A phenylalanine in a loop rich in glycine and proline is the landmark of this site on a pyridoxamine 5'-phosphate oxidase N-terminal domain-containing protein from Actinomycetes. The binder is a 124-residue nanobody. All structures and binding effects described here are inferred by computation, not measured.

Target sequence: MARLTDEVRRLFDDKNFAVLSTVEPDGAPHSTVVWVKRDEDDLLFALPRSRRKTANLYRDPRVSVAIFDPAGPYESVQVQGVAALQDDPDGTLIDELSHEYTGGPYPGFAGPNPEWVIARVTVEKVFSPWPA

Starting nanobody: QVQLQESGGGLVQAGGSLKLSCTASGLTLSLIDTGWFRQIARKKREFVASISGDDDGMNYLDSVKGRFIISRDDAKNTLYLQMNSLKPEDTAVYYCAALAIPIGGGKFTALDYWGQGTQVTVSS

Co-folded model of the target and the binder:
């Protein structure tokens, strides 16, 4: 379990968009742009159960997460870790993330019953432009 | 500049069909979550159908499953809704929507973009 420095924490706290990469059944990476919440040294993602990335994580919990601030493109970070999945039947995390990122409730693009899941990533390695 | 423009609405008899189109500029629809929502008079806007940006998975409101088909033409950057076996209860203003990420030099804000809507009226 790695500790996140203040510079890395700022990137995850500033409503930047993260790239979440998961492992496909054939070993290929699958990457999507997502919202992220930091909880201490863990990273949280709200995922509908039926999405490919969610199925990937149930099979293989390894993740890579990349994030940067486009206003300062040399401030990019990659982390590697493992995800633990937890049901969120009330959609508490997606609602929080939507308010943070859009200023309002989630618009419902995942359909009427997405069966929300929280992916909690325990960070194992941090690759950043700043000294540890 | 981001713009979503719906077309294809109109008046149709119950049991008939319509195909809605939504052409986007300033967004690449294949990279983001997109969908159709509708506003029945004096009700909250409701979800109708969507295509996921990450795996092209499709979701439908239960009451339209088997009757409505969402699709996307990536070359034309256009989202479609084929509406078959239309019922008077389907009468609504239909909106194309996308959940996009603005690219710029400042802080990011995710924005949900919406078209102006197209009226679908189904007569009995």
């Amino acid at each position: 379990m790695a500790r996140l420095t203040d510079e890395v924490r700022r990137l995850f706290d500033d409503k930047n968009f993260a790239v979440l990469s998961t492992v496909e059944p054939d070993g290929a990476p699958h990457s999507t742009v997502v919202w992220v919440k930091r909880d201490e040294d863990d990273l949280l993602f709200a995922l509908p159960r039926s999405r490919r990335k969610t199925a990937n994580l149930y099979r293989d919990p390894r993740v890579s997460v990349a994030i940067f601030d486009p206003a300062g493109p040399y401030e990019s970070v990659q982390v590697q870790g493992v995800a633990a999945l937890q049901d969120d039947p009330d959609g508490t995390l997606i609602d929080e993330l939507s308010h943070e990122y859009t200023g309002g409730p989630y618009p419902g693009f995942a359909g009427p019953n997405p069966e929300w899941v929280i992916a909690r990533v325990t960070v194992e390695k941090v690759f950043s432009p700043w000294p540890a | 500049q981001v713009q979503l423009q719906e077309s294809g609405g109109g008046l149709v008899q119950a049991g008939g069909s319509l195909k809605l189109s939504c052409t986007a500029s300033g967004l690449t629809l294949s990279l983001i979550d997109t969908g159709w929502f509708r506003q029945i008079a004096r009700k909250k806007r409701e979800f109708v159908a969507s295509i996921s940006g990450d795996d092209d998975g499709m979701n439908y409101l239960d009451s339209v499953k088997g009757r409505f088909i969402i699709s996307r033409d990536d070359a034309k950057n256009t989202l479609y809704l084929q509406m078959n076996s239309l019922k008077p209860e389907d009468t609504a203003v239909y909106y194309c929507a996308a959940l996009a990420i603005p690219i710029g030099g400042g802080k990011f804000t995710a924005l949900d973009y919406w078209g102006q809507g197209t009226q679908v009226t189904v007569s009995s």

Numbering runs sequentially along each chain, with no antibody scheme. The landmark, target Phe109, sits among binder Asp33, Phe37, Phe47, Ala97 and Leu99. The nanobody's CDR2 loop faces a basic stretch of the target, Arg51 to Lys53, while CDR3 covers target Phe17 and Trp35. Each mutant is built on and compared with the reference, the best design so far.

Problem: What does S50R do in CDR2?

Solution: S50R is predicted to weaken binding greatly. The binder's serine hydrogen-bonds to the backbone of target Phe109, and arginine may be too long for that space. The mutant has no reliable pose in which to check this.

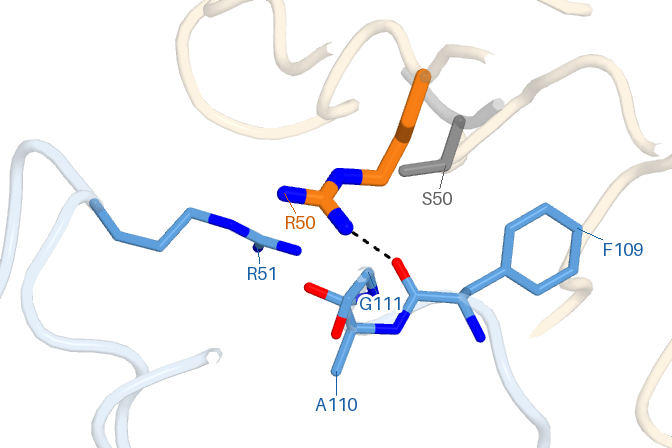
S50R near target Arg51, Phe109, Ala110 and Gly111, with the old side chain gray, the new one orange and target residues blue. Dashes in these pictures mark polar contacts in a single prediction; the discussion ignores those that don't recur across predictions.

Problem: How does A98R fare at the base of CDR3?

Solution: Predicted affinity decreases sharply. The alanine only grazes target Phe109, and the mutant cannot be placed with confidence. A large, charged side chain might disturb the loop's footing.

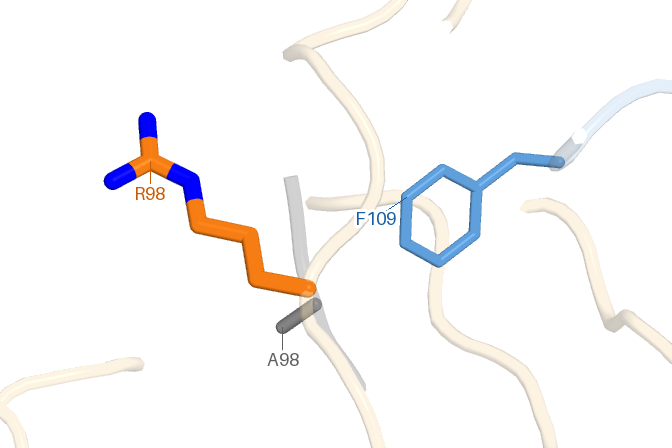
A98R beside target Phe109, with the mutant laid onto the reference pose.

Problem: What follows from F108Q in CDR3?

Solution: Predicted affinity is about the same. The phenylalanine rests against target Phe17 and Pro70, whereas glutamine finds no lasting partner, so the ring appears dispensable.

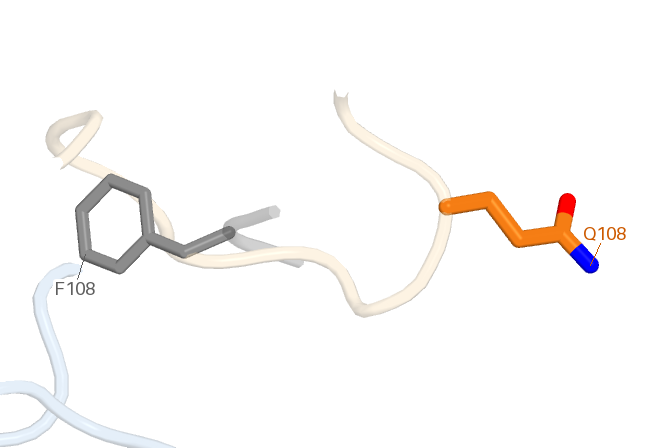
F108Q, with the old binder laid onto the new pose.

Problem: What is the effect of S50M?

Solution: This mutant is predicted to bind more weakly. Methionine gives up the hydrogen bond to the target backbone and merely brushes target Arg51 and Phe109, although binder Leu99 gains contact with target Tyr106. Both replacements suggest that position 50 suits a small polar side chain.

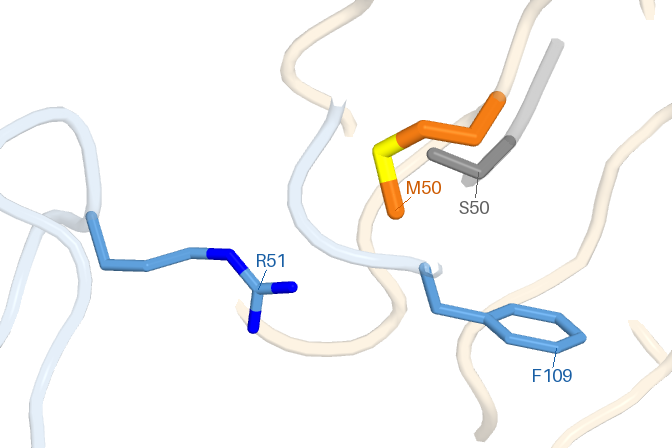
S50M with target Arg51 and Phe109.

Problem: Does P102Y in CDR3 make a difference?

Solution: P102Y is expected to enhance affinity, and the mutant becomes the reference. Neither proline nor tyrosine touches the target consistently, so direct contacts do not explain the gain. Binder Phe108 now reaches target Phe68, perhaps because the loop settles differently without proline.

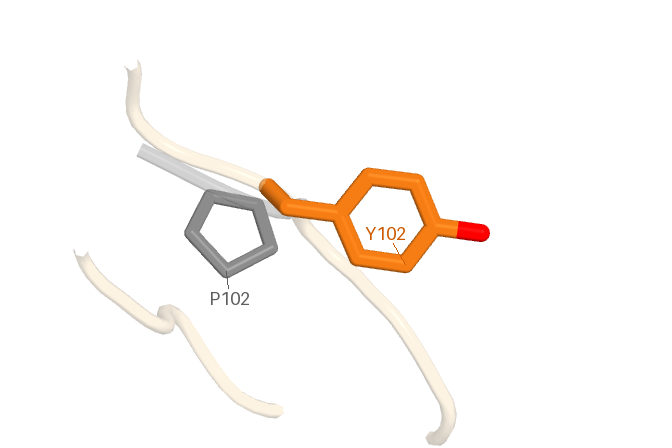
P102Y, with no target residue near enough to draw.

Problem: What happens with S52F+D54L+D112G?

Solution: The modelled interaction gets much weaker. Binder Phe52 lies against target Pro48, Arg51 and Ala110 but lacks serine's hydrogen bond to Arg51. Binder Leu54 keeps only target Thr32, losing salt bridges to Arg51 and Lys53 and a backbone hydrogen bond to His30. Binder Gly112 lets go of target Pro107, and the pose shifts. Depriving the basic stretch of polar partners is a plausible cause, though no replacement is isolated.

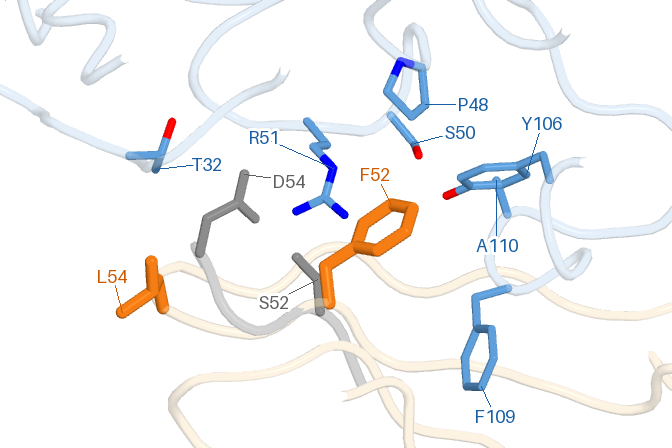
S52F+D54L among target residues including Thr32, Pro48, Arg51 and Ala110.

Problem: How does S52Y+L99K+T109I compare?

Solution: It is predicted to bind far more weakly. Binder Tyr52 touches target Pro48 and Arg51 without serine's hydrogen bond. Lysine at 99 leaves target Trp35 to lie along Pro107 to Phe109, hydrogen-bonding to the Pro107 backbone, and binder Ile109 loses a faint contact with target Phe17. The pose shifts and binder Ser50 loses its hydrogen bond. New links, including a salt bridge from binder Asp56 to target Arg52, apparently cannot compensate.

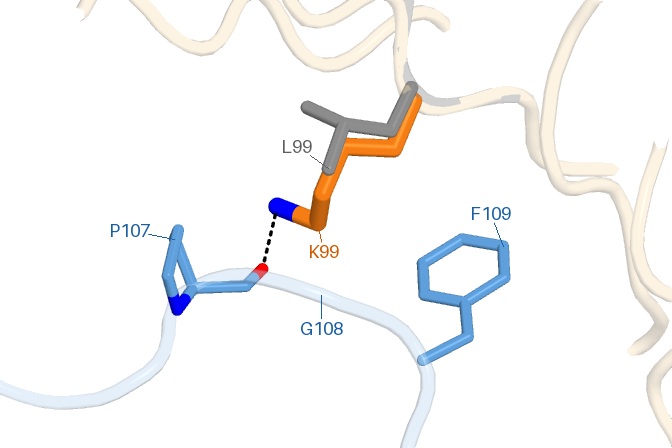
L99K with target Pro107, Gly108 and Phe109, the old binder laid onto the new pose.

Problem: What does F108P bring?

Solution: Predicted affinity increases, and F108P is carried forward. Of the ring's target partners, Phe17, Phe68 and Pro70, proline keeps only Pro70, but neighboring binder Lys107 gains a hydrogen bond to target Asn16. Since glutamine made little difference earlier, the benefit may come from proline's restraint of the backbone.

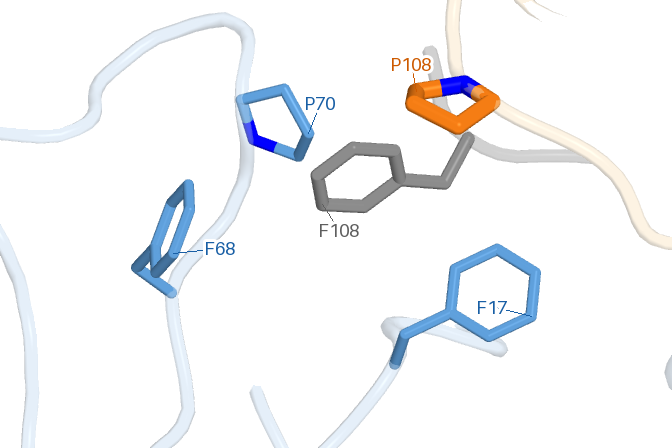
F108P with target Phe17, Phe68 and Pro70.

Problem: How does CDR2 respond to D55V?

Solution: D55V is expected to reduce affinity substantially. Valine still touches target Arg52, but its side chain cannot hydrogen-bond to that residue's backbone as aspartate does. Binder Ser52 and Asp54 also lose their polar links to target Arg51, while binder Asp56 gains a salt bridge to target Arg52. The aspartate at 55 may help align the whole loop.

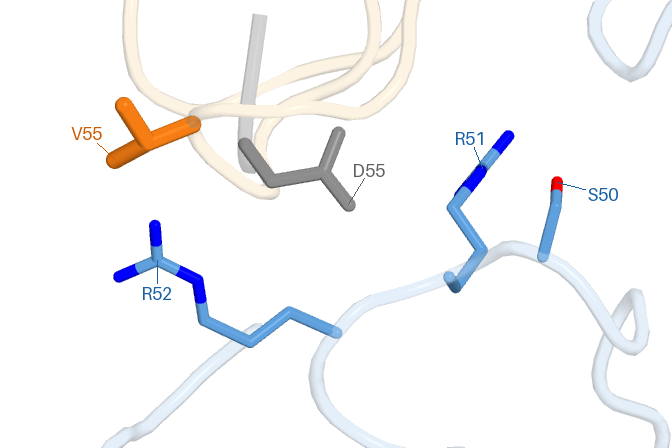
D55V with target Ser50, Arg51 and Arg52.

Problem: What comes of S50Y+S52M+T109R?

Solution: Predicted affinity falls steeply. Binder Tyr50 leans on target Phe109, and binder Met52 on target Ser50 and Arg51, but both serine hydrogen bonds vanish. Binder Arg109 has no stable contact. In the shifted pose, framework Phe37 and Phe47 lose contacts with the target's Phe109 loop. Extra bulk in CDR2 may be responsible, but the three effects cannot be separated.

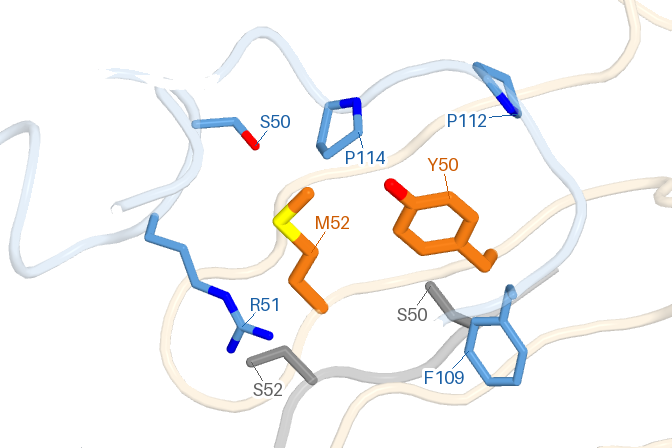
S50Y+S52M with target Ser50, Arg51, Phe109, Pro112 and Pro114.

Problem: What about D55E?

Solution: The modelled interaction gets weaker. Glutamate keeps the charge and the hydrogen bond to the target Arg52 backbone, and adds contact with His30 and Arg51. However, binder Ser52 loses its hold on target Arg51, suggesting that the longer side chain disturbs its neighbors.

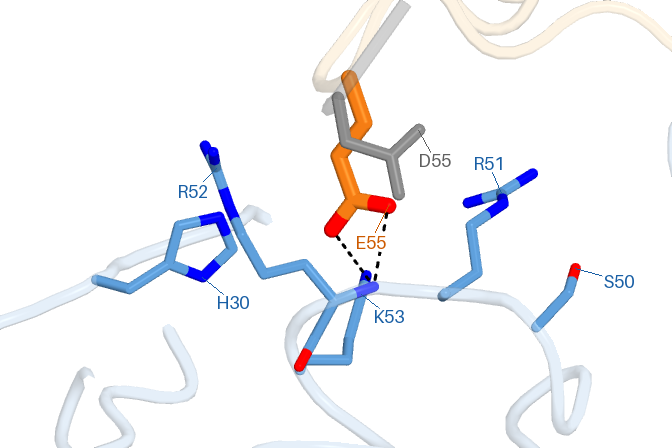
D55E with target His30 and Ser50 through Lys53.

Problem: What does T34M do in CDR1?

Solution: T34M is predicted to weaken binding. Threonine and methionine both just skim target Phe109, so the contacts leave this result unexplained.

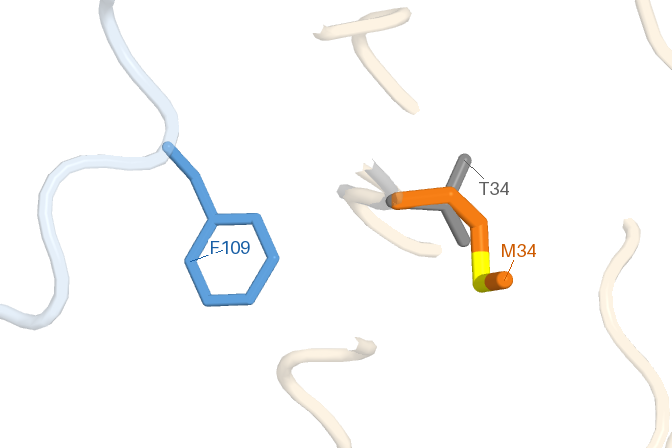
T34M beside target Phe109.

Problem: How does A110G fare in CDR3?

Solution: The mutant is predicted to bind much more weakly. Alanine nestles against target Phe17, Trp35 and Tyr101, while glycine only grazes Phe17 and Thr102. Binder Phe47 also loses target Phe109, and binder Lys107 trades target Asn16 for a salt bridge with Asp69. Removing the methyl group probably leaves a gap among the rings and loosens the loop.

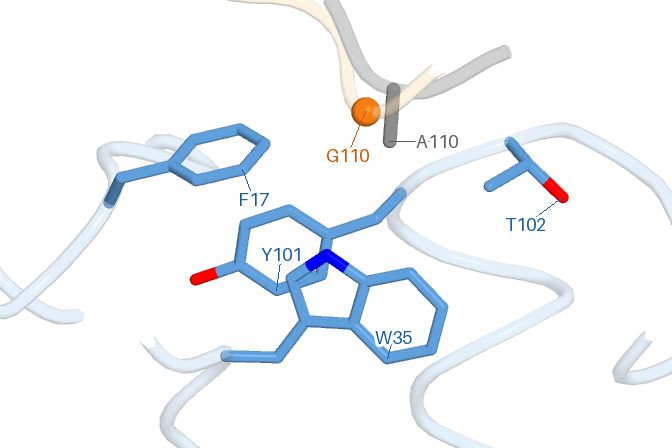
A110G with target Phe17, Trp35, Tyr101 and Thr102.

Problem: What is the result of T34V+A97W+P108E?

Solution: Predicted affinity drops a long way. In the reference, binder Ala97 sits against target Phe109, which binder Thr34 brushes, and binder Pro108 meets target Pro70. The mutant yields no trustworthy pose. Tryptophan crowding out Phe109 is one possibility, and losing the proline is another.

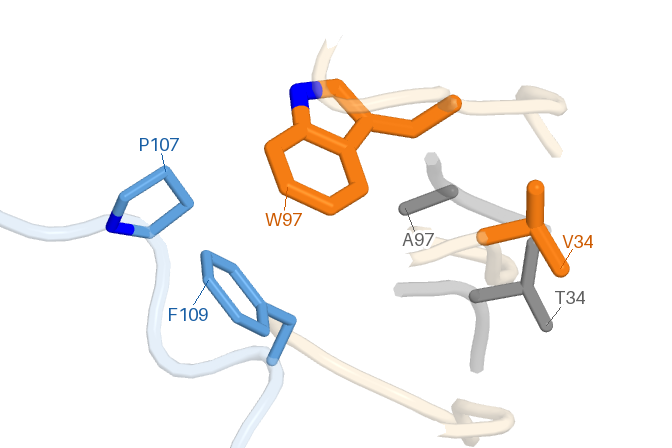
T34V+A97W with target Pro107 and Phe109.

Problem: What happens with A110S?

Solution: A110S is predicted to strengthen binding and joins the reference. Serine keeps alanine's three aromatic partners, adds target Thr102 and hydrogen-bonds to target Trp35, while its backbone bonds to that of target Tyr101. A small hydroxyl seems well suited to the polar edge of the tryptophan ring. Binder Lys107 gains a salt bridge to target Asp69, but it does so with glycine too, making that an unlikely explanation.

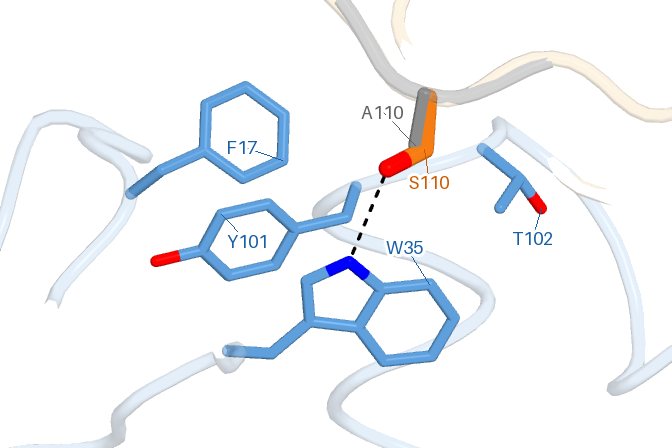
A110S with target Phe17, Trp35, Tyr101 and Thr102.

Problem: How does S52D+I101M+L111K compare?

Solution: This mutant is predicted to bind more tightly, and all three replacements are kept. Binder Asp52 turns a hydrogen bond with target Arg51 into a salt bridge. Where isoleucine touches only target Phe17, the longer binder Met101 also reaches target Val33 and Val34. Position 111 has no steady partner before or after. Binder Ile103 and Pro108 gain packing, while binder Lys107 loses its polar links and Asp54 its bond to target His30. Charge pairing and fuller packing may both help, but neither can be credited alone.

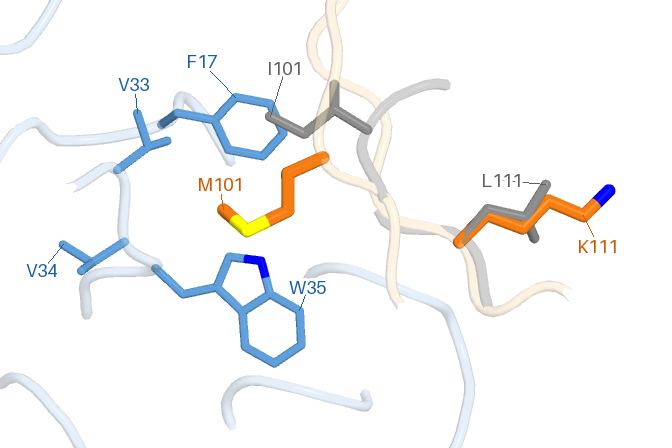
I101M+L111K with target Phe17, Val33, Val34 and Trp35.

Problem: What does D55E do in this reference?

Solution: The modelled interaction is essentially unchanged, and aspartate stays. Glutamate adds contact with target His30 and Arg51 and bonds to the backbone of Lys53 as well as Arg52, but binder Asp33 loses its salt bridge to target Arg51. Gains and losses may cancel. The contrast with the earlier D55E mutant suggests that a replacement's cost depends on the surrounding sequence.

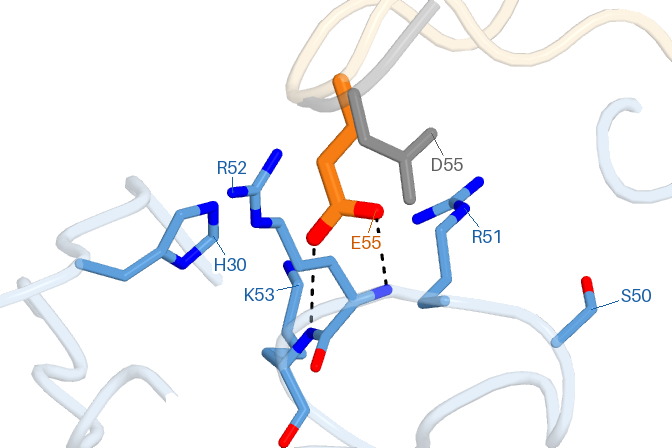
D55E beside target His30, Ser50, Arg51, Arg52 and Lys53.

Problem: What does T34V do alone?

Solution: Predicted affinity stays about level, and threonine is retained. Valine has a similar branched shape and makes the same glancing contact with target Phe109, so the hydroxyl seems unimportant.

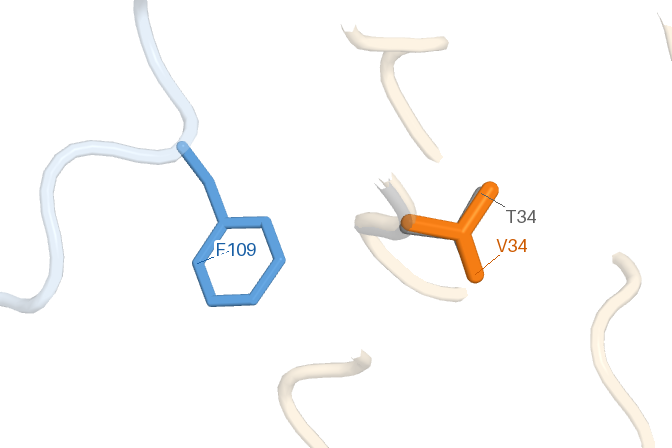
T34V beside target Phe109.

The best design overall carries S52D+I101M+P102Y+F108P+A110S+L111K. It is predicted to bind far more tightly than the starting nanobody, and its interface is modelled with confidence.

Final sequence: QVQLQESGGGLVQAGGSLKLSCTASGLTLSLIDTGWFRQIARKKREFVASIDGDDDGMNYLDSVKGRFIISRDDAKNTLYLQMNSLKPEDTAVYYCAALAMYIGGGKPTSKDYWGQGTQVTVSS

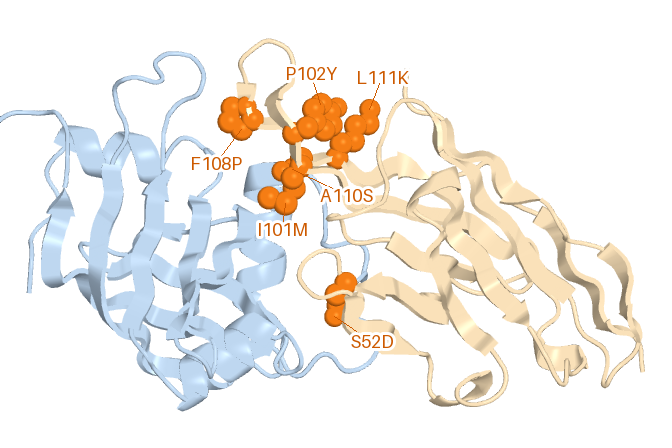
The final complex, with the target pale blue, the binder pale orange and side chains that differ from the start as orange spheres.

The predictions favor a binder that serves three patches. Around target Phe109, that means keeping binder Phe37, Phe47, Ala97 and Leu99 as a hydrophobic cradle, with a small Ser50 bonding to the target backbone. Facing target Arg51 to Lys53, it means short acidic side chains, with aspartates at binder positions 33, 52, 54 and 55. Over target Phe17, Trp35 and Pro70, the favored binder has serine at 110, proline at 108 and hydrophobic residues at 101 and 103, apparently with indirect help from Tyr102. The evidence for its Asp52 and Met101 comes only from a combined mutant.

On the binder, the predictions disfavor long side chains at 50, valine at 55, glycine at 110, methionine at 34 and arginine at 98. Bulky residues at 52 or 97 also look risky, though they appear only in combinations. In CDR2 especially, trading a hydrogen bond or salt bridge for hydrophobic contact repeatedly goes with weaker predicted binding.